Biochemist: The target is a bacterial glycosyltransferase.

Target sequence: MHKKVDVIGAPINLFDWEGVITKISEWAELRQSKVVCICNAHSLVTAKRSLSFARIIRRADLATPDGMPVAWMLGFMTGNRPKRISGPDLMLRYCRHAAASEQSIYLYGGSQATLDSLVVALQRQFPGLIIAGFYSPPFRELTTEEADAVVDAINSSGANVVWVGLGCPKQELWMSENYGRVNAVMIGVGAAFDYHAGTLRRAPVWMQNCGLEWLYRLANEPRRLWKRYLVTNTLFIWYSARQLLSI

Starting minibinder sequence: MKKKKKLILRIFLIAMEKPVKAVNEFEEDDDEDDDDYDDDGDDDGDGPFTRPAIILFFFQFIFFFLLFFLQ

In silico complex, binder last:
Amino acid sequence: MHKKVDVIGAPINLFDWEGVITKISEWAELRQSKVVCICNAHSLVTAKRSLSFARIIRRADLATPDGMPVAWMLGFMTGNRPKRISGPDLMLRYCRHAAASEQSIYLYGGSQATLDSLVVALQRQFPGLIIAGFYSPPFRELTTEEADAVVDAINSSGANVVWVGLGCPKQELWMSENYGRVNAVMIGVGAAFDYHAGTLRRAPVWMQNCGLEWLYRLANEPRRLWKRYLVTNTLFIWYSARQLLSI
Amino acid sequence: MKKKKKLILRIFLIAMEKPVKAVNEFEEDDDEDDDDYDDDGDDDGDGPFTRPAIILFFFQFIFFFLLFFLQ
Repeated sequence: MHKKVDVIGAPINLFDWEGVITKISEWAELRQSKVVCICNAHSLVTAKRSLSFARIIRRADLATPDGMPVAWMLGFMTGNRPKRISGPDLMLRYCRHAAASEQSIYLYGGSQATLDSLVVALQRQFPGLIIAGFYSPPFRELTTEEADAVVDAINSSGANVVWVGLGCPKQELWMSENYGRVNAVMIGVGAAFDYHAGTLRRAPVWMQNCGLEWLYRLANEPRRLWKRYLVTNTLFIWYSARQLLSI
Repeated sequence: MKKKKKLILRIFLIAMEKPVKAVNEFEEDDDEDDDDYDDDGDDDGDGPFTRPAIILFFFQFIFFFLLFFLQ
């Protein structure tokens, strides 16, 4: 049922857009505790460098190919041409679906300013969308009592899907820790909150389709991101090339 | 995969040996998440315009083009 294909050691799902939305909606309707990981080159390299993170990706109920490099590898391994399933796009496509199906969402993460802008933007774009709640956690580790209160608030809200905007790897860790406790589908989407709130510009679609989104982001924030992309891209290329040669 | 494509990829792997070794010697980096927080990260040390970094970014660009071509 959930076909997964190895991409540099991580099992990635082979779904089209309709399949992903349908699967998430089925879980959401039943309020099942599920983990959805949006997997880009950075997250897959992180999994190569951390056994605990690799375990989270391996155990995810759905792992989508985010970005063209991961989608290309999936295509080479299967002989198909799968589309990339990015967090920002998934969030909008699901919100459109949720507005029509009366499923509700919860927004966890981001700054309070980003969440305030995001809520307005989503309600404007999807007038029937039910936002069951939102919360910007403090920038520090929560106490057990605070973490329990967050779970209780999410569950009491009746949300069908929780969008987690904490960034990689924090969001994947949070979802793993709350699997079975949060009665909703949890989806880690990183910067999607900022893109849809309007506080961050996204690469043009042609750059996304050509695998150049990393370059666009690097050009806009070179001092912050250059080490990340140097390390991530080098290692992703190394492992990918070895996989393509079966070594 | 066809024999010619495998050869191109093997040659590229050889060229990547030094970059991979250098990257594996990097100290723990201070990354962080995707901009949810403004954490100021860190701007110390070498920037993206150092000679080794420029060379490595060119190899990355070439490889992503190669991936597109091999498809």

Structural biologist: All the structures and binding outcomes we discuss are computed predictions, not measurements.

Biochemist: What does E32A+P48E do to the binder?

Structural biologist: Predicted binding is essentially unchanged, so the starting design remains the running best. Both positions are in a loop. Glu32 only grazes the target, while Pro48 rests on target Pro222 and Trp226. Neither replacement holds a steady contact, but binder Phe49 picks up Trp226, which may compensate.

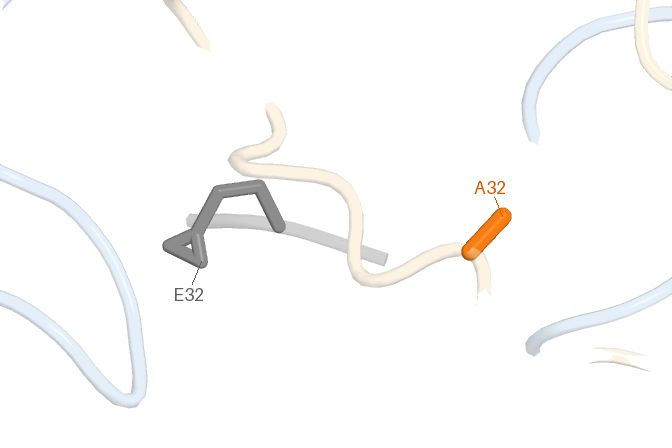
E32A, with the old binder overlaid on the new pose, the old side chain gray and the new one orange; target residues, blue elsewhere, are too distant to draw. In every panel, a dashed line is a polar contact in that particular model; the description keeps to bonds found in a majority of the models.

Biochemist: And A22F+T50W?

Structural biologist: The modelled interface is about as good as before, and neither mutation is kept. Phe22 in helix 1 just brushes target Leu230. Trp50 gives the loop a new contact with target Pro222, but binder Pro48 loses target Trp226.

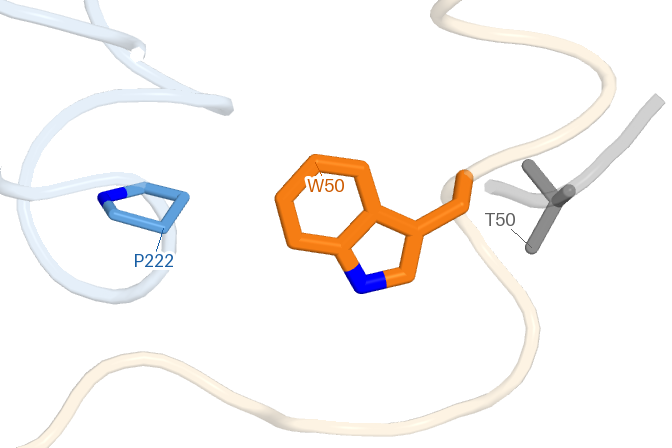
T50W beside target Pro222.

Biochemist: How about E32Y+D34W?

Structural biologist: Again predicted binding hardly moves, and the running best stands. In the loop, Tyr32 finds no stable partner. Asp34 has a salt bridge to target Arg228 and touches Gly190 and Ala191; Trp34 instead lies against target Pro169 and Arg228, possibly an even trade.

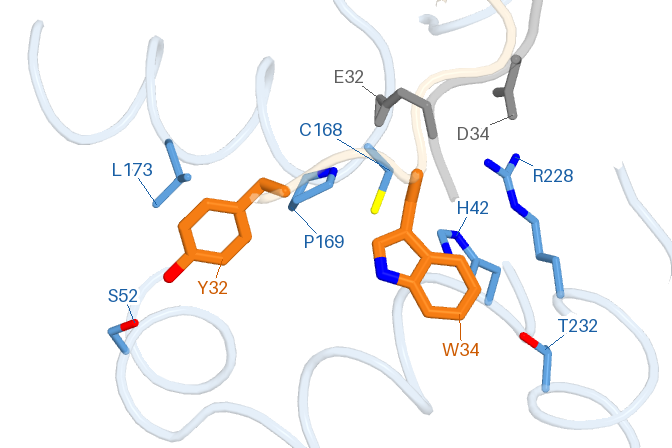
D34W and E32Y, with the old binder overlaid on the new pose, near target residues including Cys168, Pro169 and Arg228.

Biochemist: What happens with F61L+F68M?

Structural biologist: The modelled interface improves, making this variant the running best. The pose shifts, and position 61 in helix 2 moves from target Leu212 to Trp214, while Met68 keeps the contact with target Trp72. Smaller, more adaptable hydrophobic side chains may fit these tryptophans better, though I cannot credit either mutation alone.

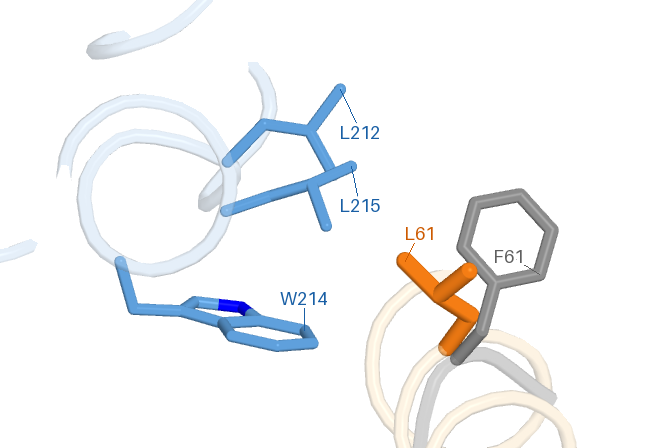
F61L with target Leu212, Trp214 and Leu215.

Biochemist: On that background, what about A22F+F64S?

Structural biologist: Predicted binding is reduced, so the pair is dropped. Phe64 in helix 2 nestles among target Pro69, Trp214, Asn233, Phe236 and Ile237, a largely nonpolar pocket that a small, polar serine cannot fill. That is the likelier cause, since Phe22 again only skims target Leu230, as it does in the earlier neutral variant.

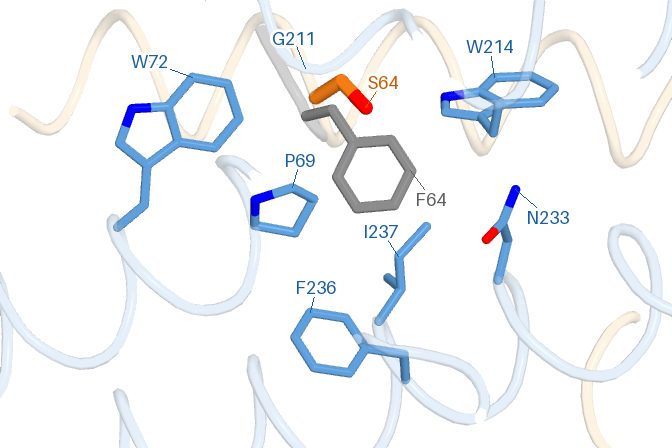
F64S amid target residues including Pro69, Trp214, Phe236 and Ile237.

Biochemist: How does P48Y+F63L fare?

Structural biologist: The modelled interface deteriorates, and the running best stays. Tyr48 gives up proline's loop contacts, and Leu63 in helix 2 loses phenylalanine's hold on target Ile237 and Ala241. The pose shifts, and binder Gln60 loses its hydrogen bond to target Asn233. Replacing Pro48 is tolerated in another variant, so I suspect F63L.

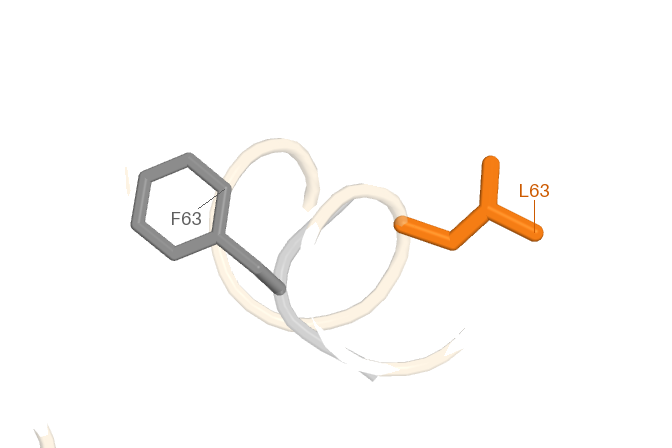
F63L, with the old binder overlaid on the new pose and no target residue near enough to draw.

Biochemist: What comes of E17L+Q60R?

Structural biologist: Predicted binding is sharply reduced, and both are discarded. Position 17 in helix 1 touches target Trp238 either way. Gln60 in helix 2, however, hydrogen-bonds to target Asn233, Thr234 and the Leu230 backbone. Arginine keeps only the Asn233 bond and reaches to the target's Gly211 backbone. The pose shifts, and binder Phe57 loses target Trp226, Tyr229 and Leu230. Arginine is probably too long for glutamine's network.

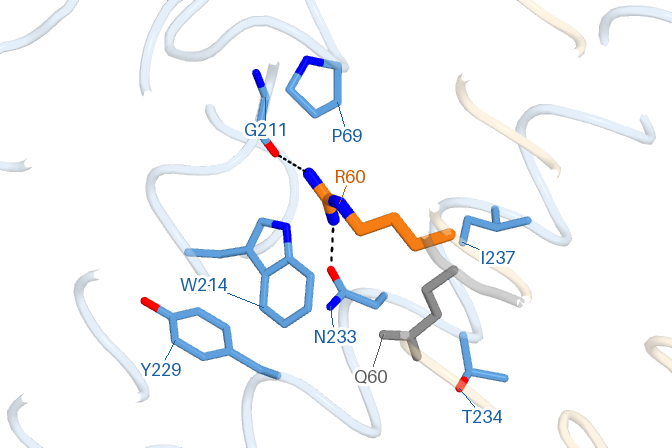
Q60R with target residues including Gly211, Trp214, Asn233 and Thr234.

Biochemist: And R10V+L67W?

Structural biologist: The modelled interface deteriorates badly, so neither carries forward. Val10 in helix 1 retains the contact with target Leu245. Leu67 in helix 2 sits against target Trp72 and Phe76; tryptophan leaves Phe76 and extends to Met73, Ser240 and Leu244. Its bulk may dislodge its neighbours, since binder Phe64 loses target Phe236 and Ile237, and binder Leu70 loses Phe76.

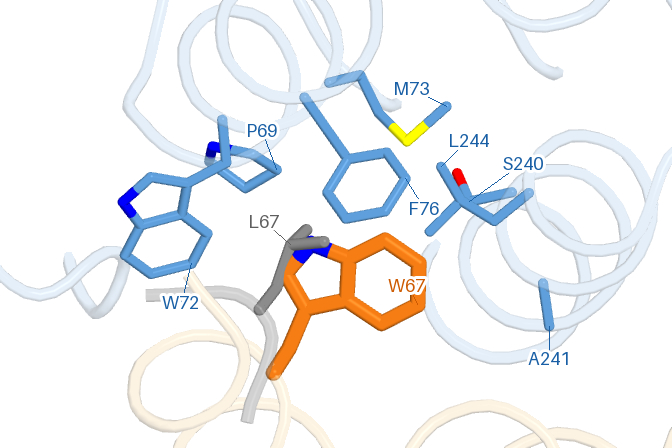
L67W with target residues including Trp72, Met73, Phe76 and Leu244.

Biochemist: What is the effect of M16Q+D44L?

Structural biologist: A large reduction in predicted binding, leaving the running best in place. Met16 in helix 1 lies against target Thr234 and Ile237. Glutamine keeps Ile237 and hydrogen-bonds to the Thr234 backbone, but binder Gln60 loses its bond to the target's Leu230 backbone. This spot may prefer a nonpolar side chain, although the loop mutation D44L also removes a faint contact with target Arg223.

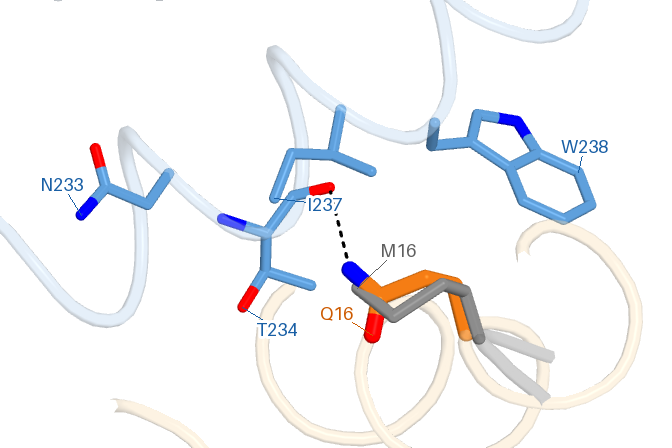
M16Q with target Asn233, Thr234, Ile237 and Trp238.

Biochemist: What about N24W+M68S?

Structural biologist: Predicted binding is reduced, and the variant is set aside. Position 24 in helix 1 swaps a hydrogen bond to target Arg49 for packing against Leu235, and binder Glu17 loses target Trp238. Ser68 still touches target Trp72 but offers less nonpolar surface than methionine. Either mutation could be responsible.

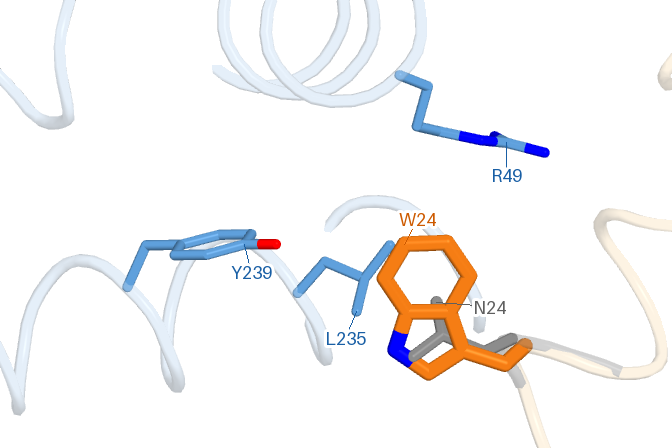
N24W with target Arg49, Leu235 and Tyr239.

Biochemist: How does E27L+D35E compare?

Structural biologist: It leaves predicted binding practically unchanged and is not adopted. Glu27 in helix 1 forms a salt bridge with target Arg49; leucine instead leans on Arg49 and Val231, perhaps offsetting the loss. Loop position 35 has no lasting contact either way.

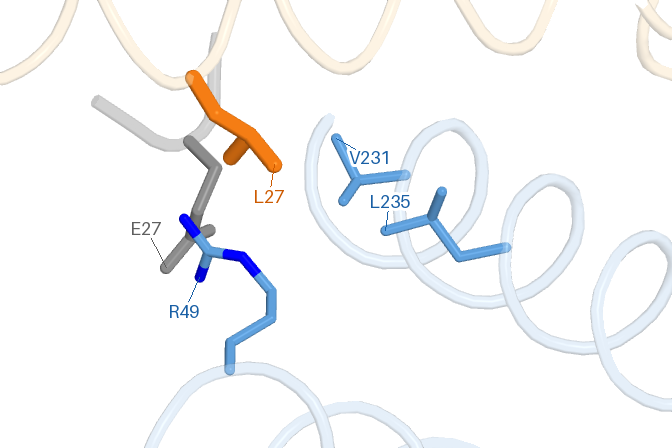
E27L with target Arg49, Val231 and Leu235.

Biochemist: And L9F+F57D?

Structural biologist: Predicted binding is greatly reduced, and the pair is rejected. The variant cannot be placed reliably on the target, so I can reason only from the old contacts. Leu9 in helix 1 meets target Ala241, Leu244 and Leu245, while Phe57 in helix 2 sits among target Trp214, Leu218, Trp226, Tyr229 and Leu230. Burying a charged aspartate there should be costly, though a larger residue at position 9 may also hurt.

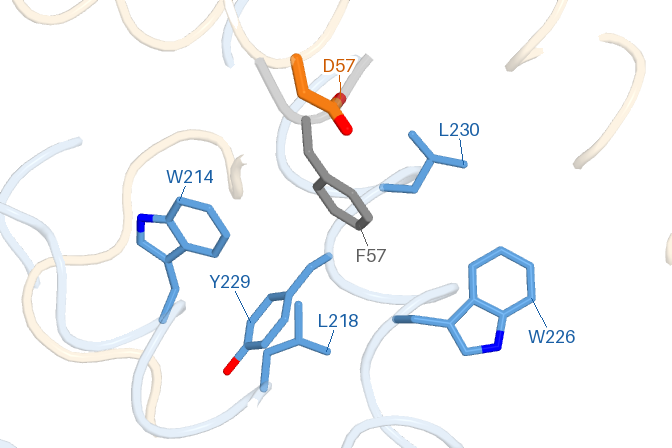
F57D with target Trp214, Leu218, Trp226, Tyr229 and Leu230.

Biochemist: What does E27W+L70K give?

Structural biologist: The modelled interface deteriorates severely, so the running best holds. Trp27 gives up the salt bridge and touches target Arg49 and Val231, as the tolerated leucine does. Lys70 in helix 2 still meets target Phe76, while binder Phe57 loses target Trp226. Tryptophan's bulk or a charge beside Phe76 might matter, but the contacts don't explain so large a drop.

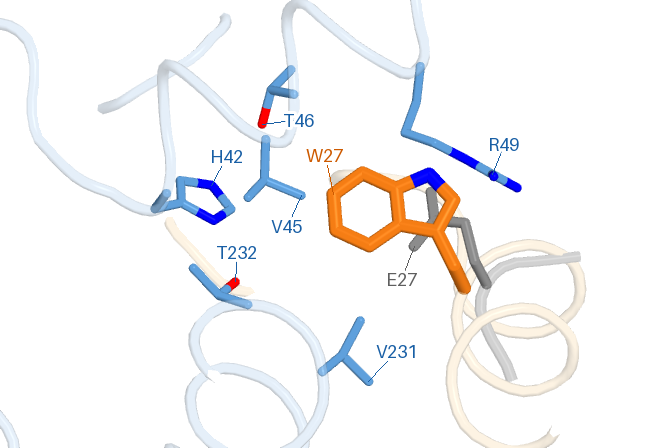
E27W with target residues including Val45, Arg49 and Val231.

Biochemist: What happens with A53V+L67M?

Structural biologist: Predicted binding is improved, and this becomes the running best. In helix 2, Ala53 scarcely reaches target Leu230, whereas valine packs against both Leu230 and Trp226. Met67 keeps target Trp72 and Phe76 and adds Met73. Binder Gln71 also gains a backbone hydrogen bond with target Arg81. Both mutations plausibly fill spare room without crowding, but their effects cannot be separated.

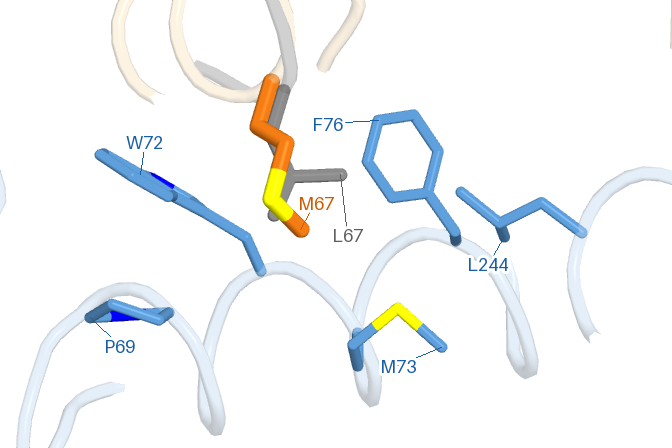
L67M with target residues including Trp72, Met73 and Phe76.

Biochemist: How about F57Y+M67I?

Structural biologist: The modelled interface deteriorates steeply, and neither is kept. Tyr57 preserves the ring's packing and even hydrogen-bonds to the target's Trp226 backbone. Ile67 loses target Met73, and binder Leu9 and Phe63 lose target Ala241, while binder Phe64 loses target Phe236. The hydroxyl may sit poorly in a greasy pocket, or branched isoleucine may fit worse than leucine and methionine.

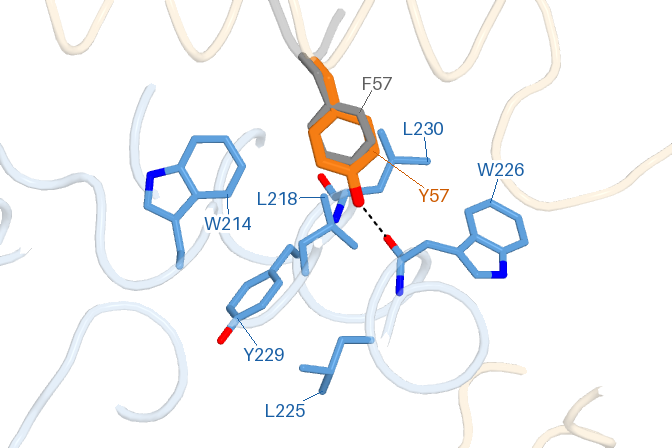
F57Y with target residues including Trp214, Leu218, Trp226 and Tyr229.

Biochemist: And V23F+F26M?

Structural biologist: Here the modelled interface improves, giving a new running best. In helix 1, Phe23 keeps valine's contacts with target Val231 and Thr234 and exchanges Leu235 for Leu230. Met26 has no steady contact, whereas Phe26 touches target Trp226 and Lys227. A ring may be more useful at position 23 than at 26, though neither mutation appears alone.

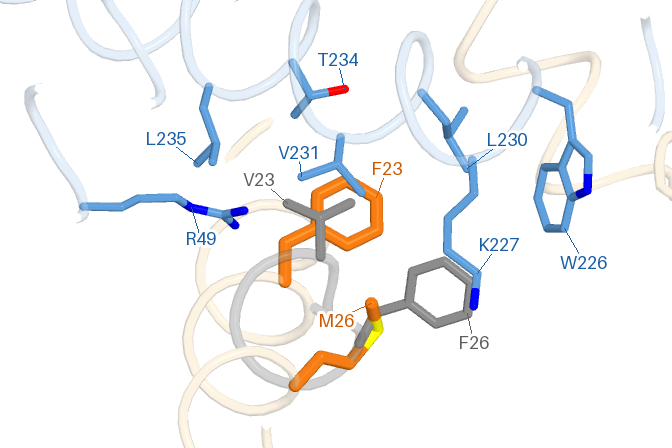
V23F and F26M with target residues including Trp226, Leu230, Val231 and Thr234.

Biochemist: What does L13M+F23A do?

Structural biologist: It reduces predicted binding, so both are left out. Met13 in helix 1 keeps leucine's contacts with target Trp238, Ala241, Arg242 and Leu245. Ala23 returns to valine's partners and misses target Leu230. That fits a benefit from the ring at position 23, without ruling out a cost from Met13.

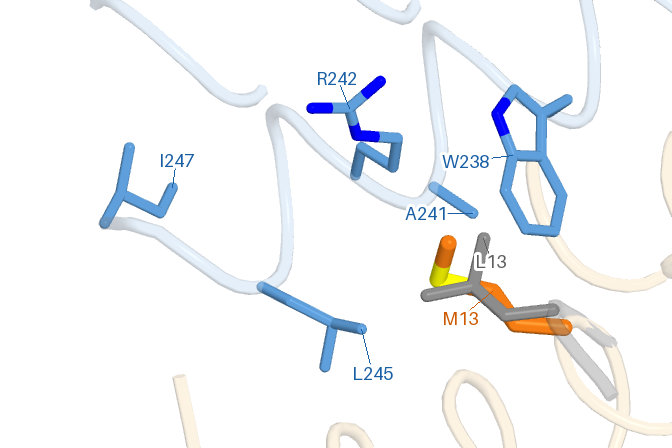
L13M with target residues including Trp238, Ala241, Arg242 and Leu245.

Biochemist: Which design is best overall?

Structural biologist: The one carrying V23F+F26M+A53V+F61L+L67M+F68M. Its predicted binding is greatly improved over the start, and its interface is modelled with confidence.

Final sequence: MKKKKKLILRIFLIAMEKPVKAFNEMEEDDDEDDDDYDDDGDDDGDGPFTRPVIILFFFQLIFFFLMMFLQ

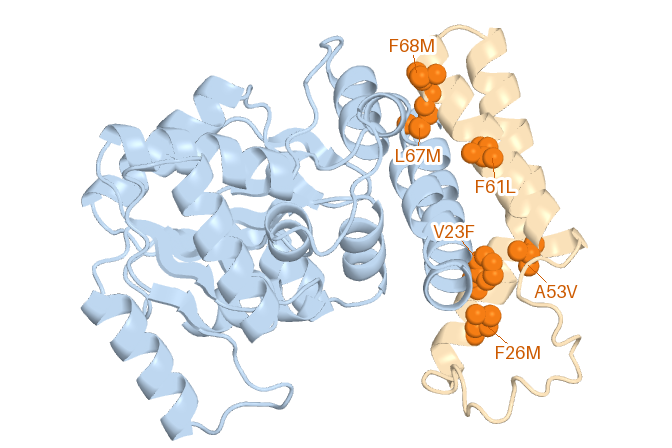
The final complex, with the target pale blue, the binder pale orange and side chains that differ from the start as orange spheres.

Biochemist: So what does this target want from a binder?

Structural biologist: The predictions favor two helices presenting well-fitted hydrophobic side chains. On binder helix 2, they favor phenylalanine at 57 and 64, both against target Trp214, and at 63, against target Ile237. Among these, Gln60 supplies hydrogen bonds to target Asn233, Thr234 and the Leu230 backbone. Moderate nonpolar residues suit the surroundings: binder Val53 and Leu61, then Met67, Met68 and Leu70 over the target's Trp72 and Phe76 patch. On helix 1, Leu9, Leu13, Met16, Val20 and Phe23 cover the target from Leu230 to Leu245.

Since the mutations come in pairs, single assignments remain inferences. Still, the predictions disfavor polar or charged replacements at binder positions 16, 57, 64, 68 and 70, smaller residues at 23 and 63, arginine at 60, and tryptophan or isoleucine at 67. Loop mutations show no predicted gain, and a new hydrogen bond is no guarantee of one when neighbouring contacts are lost.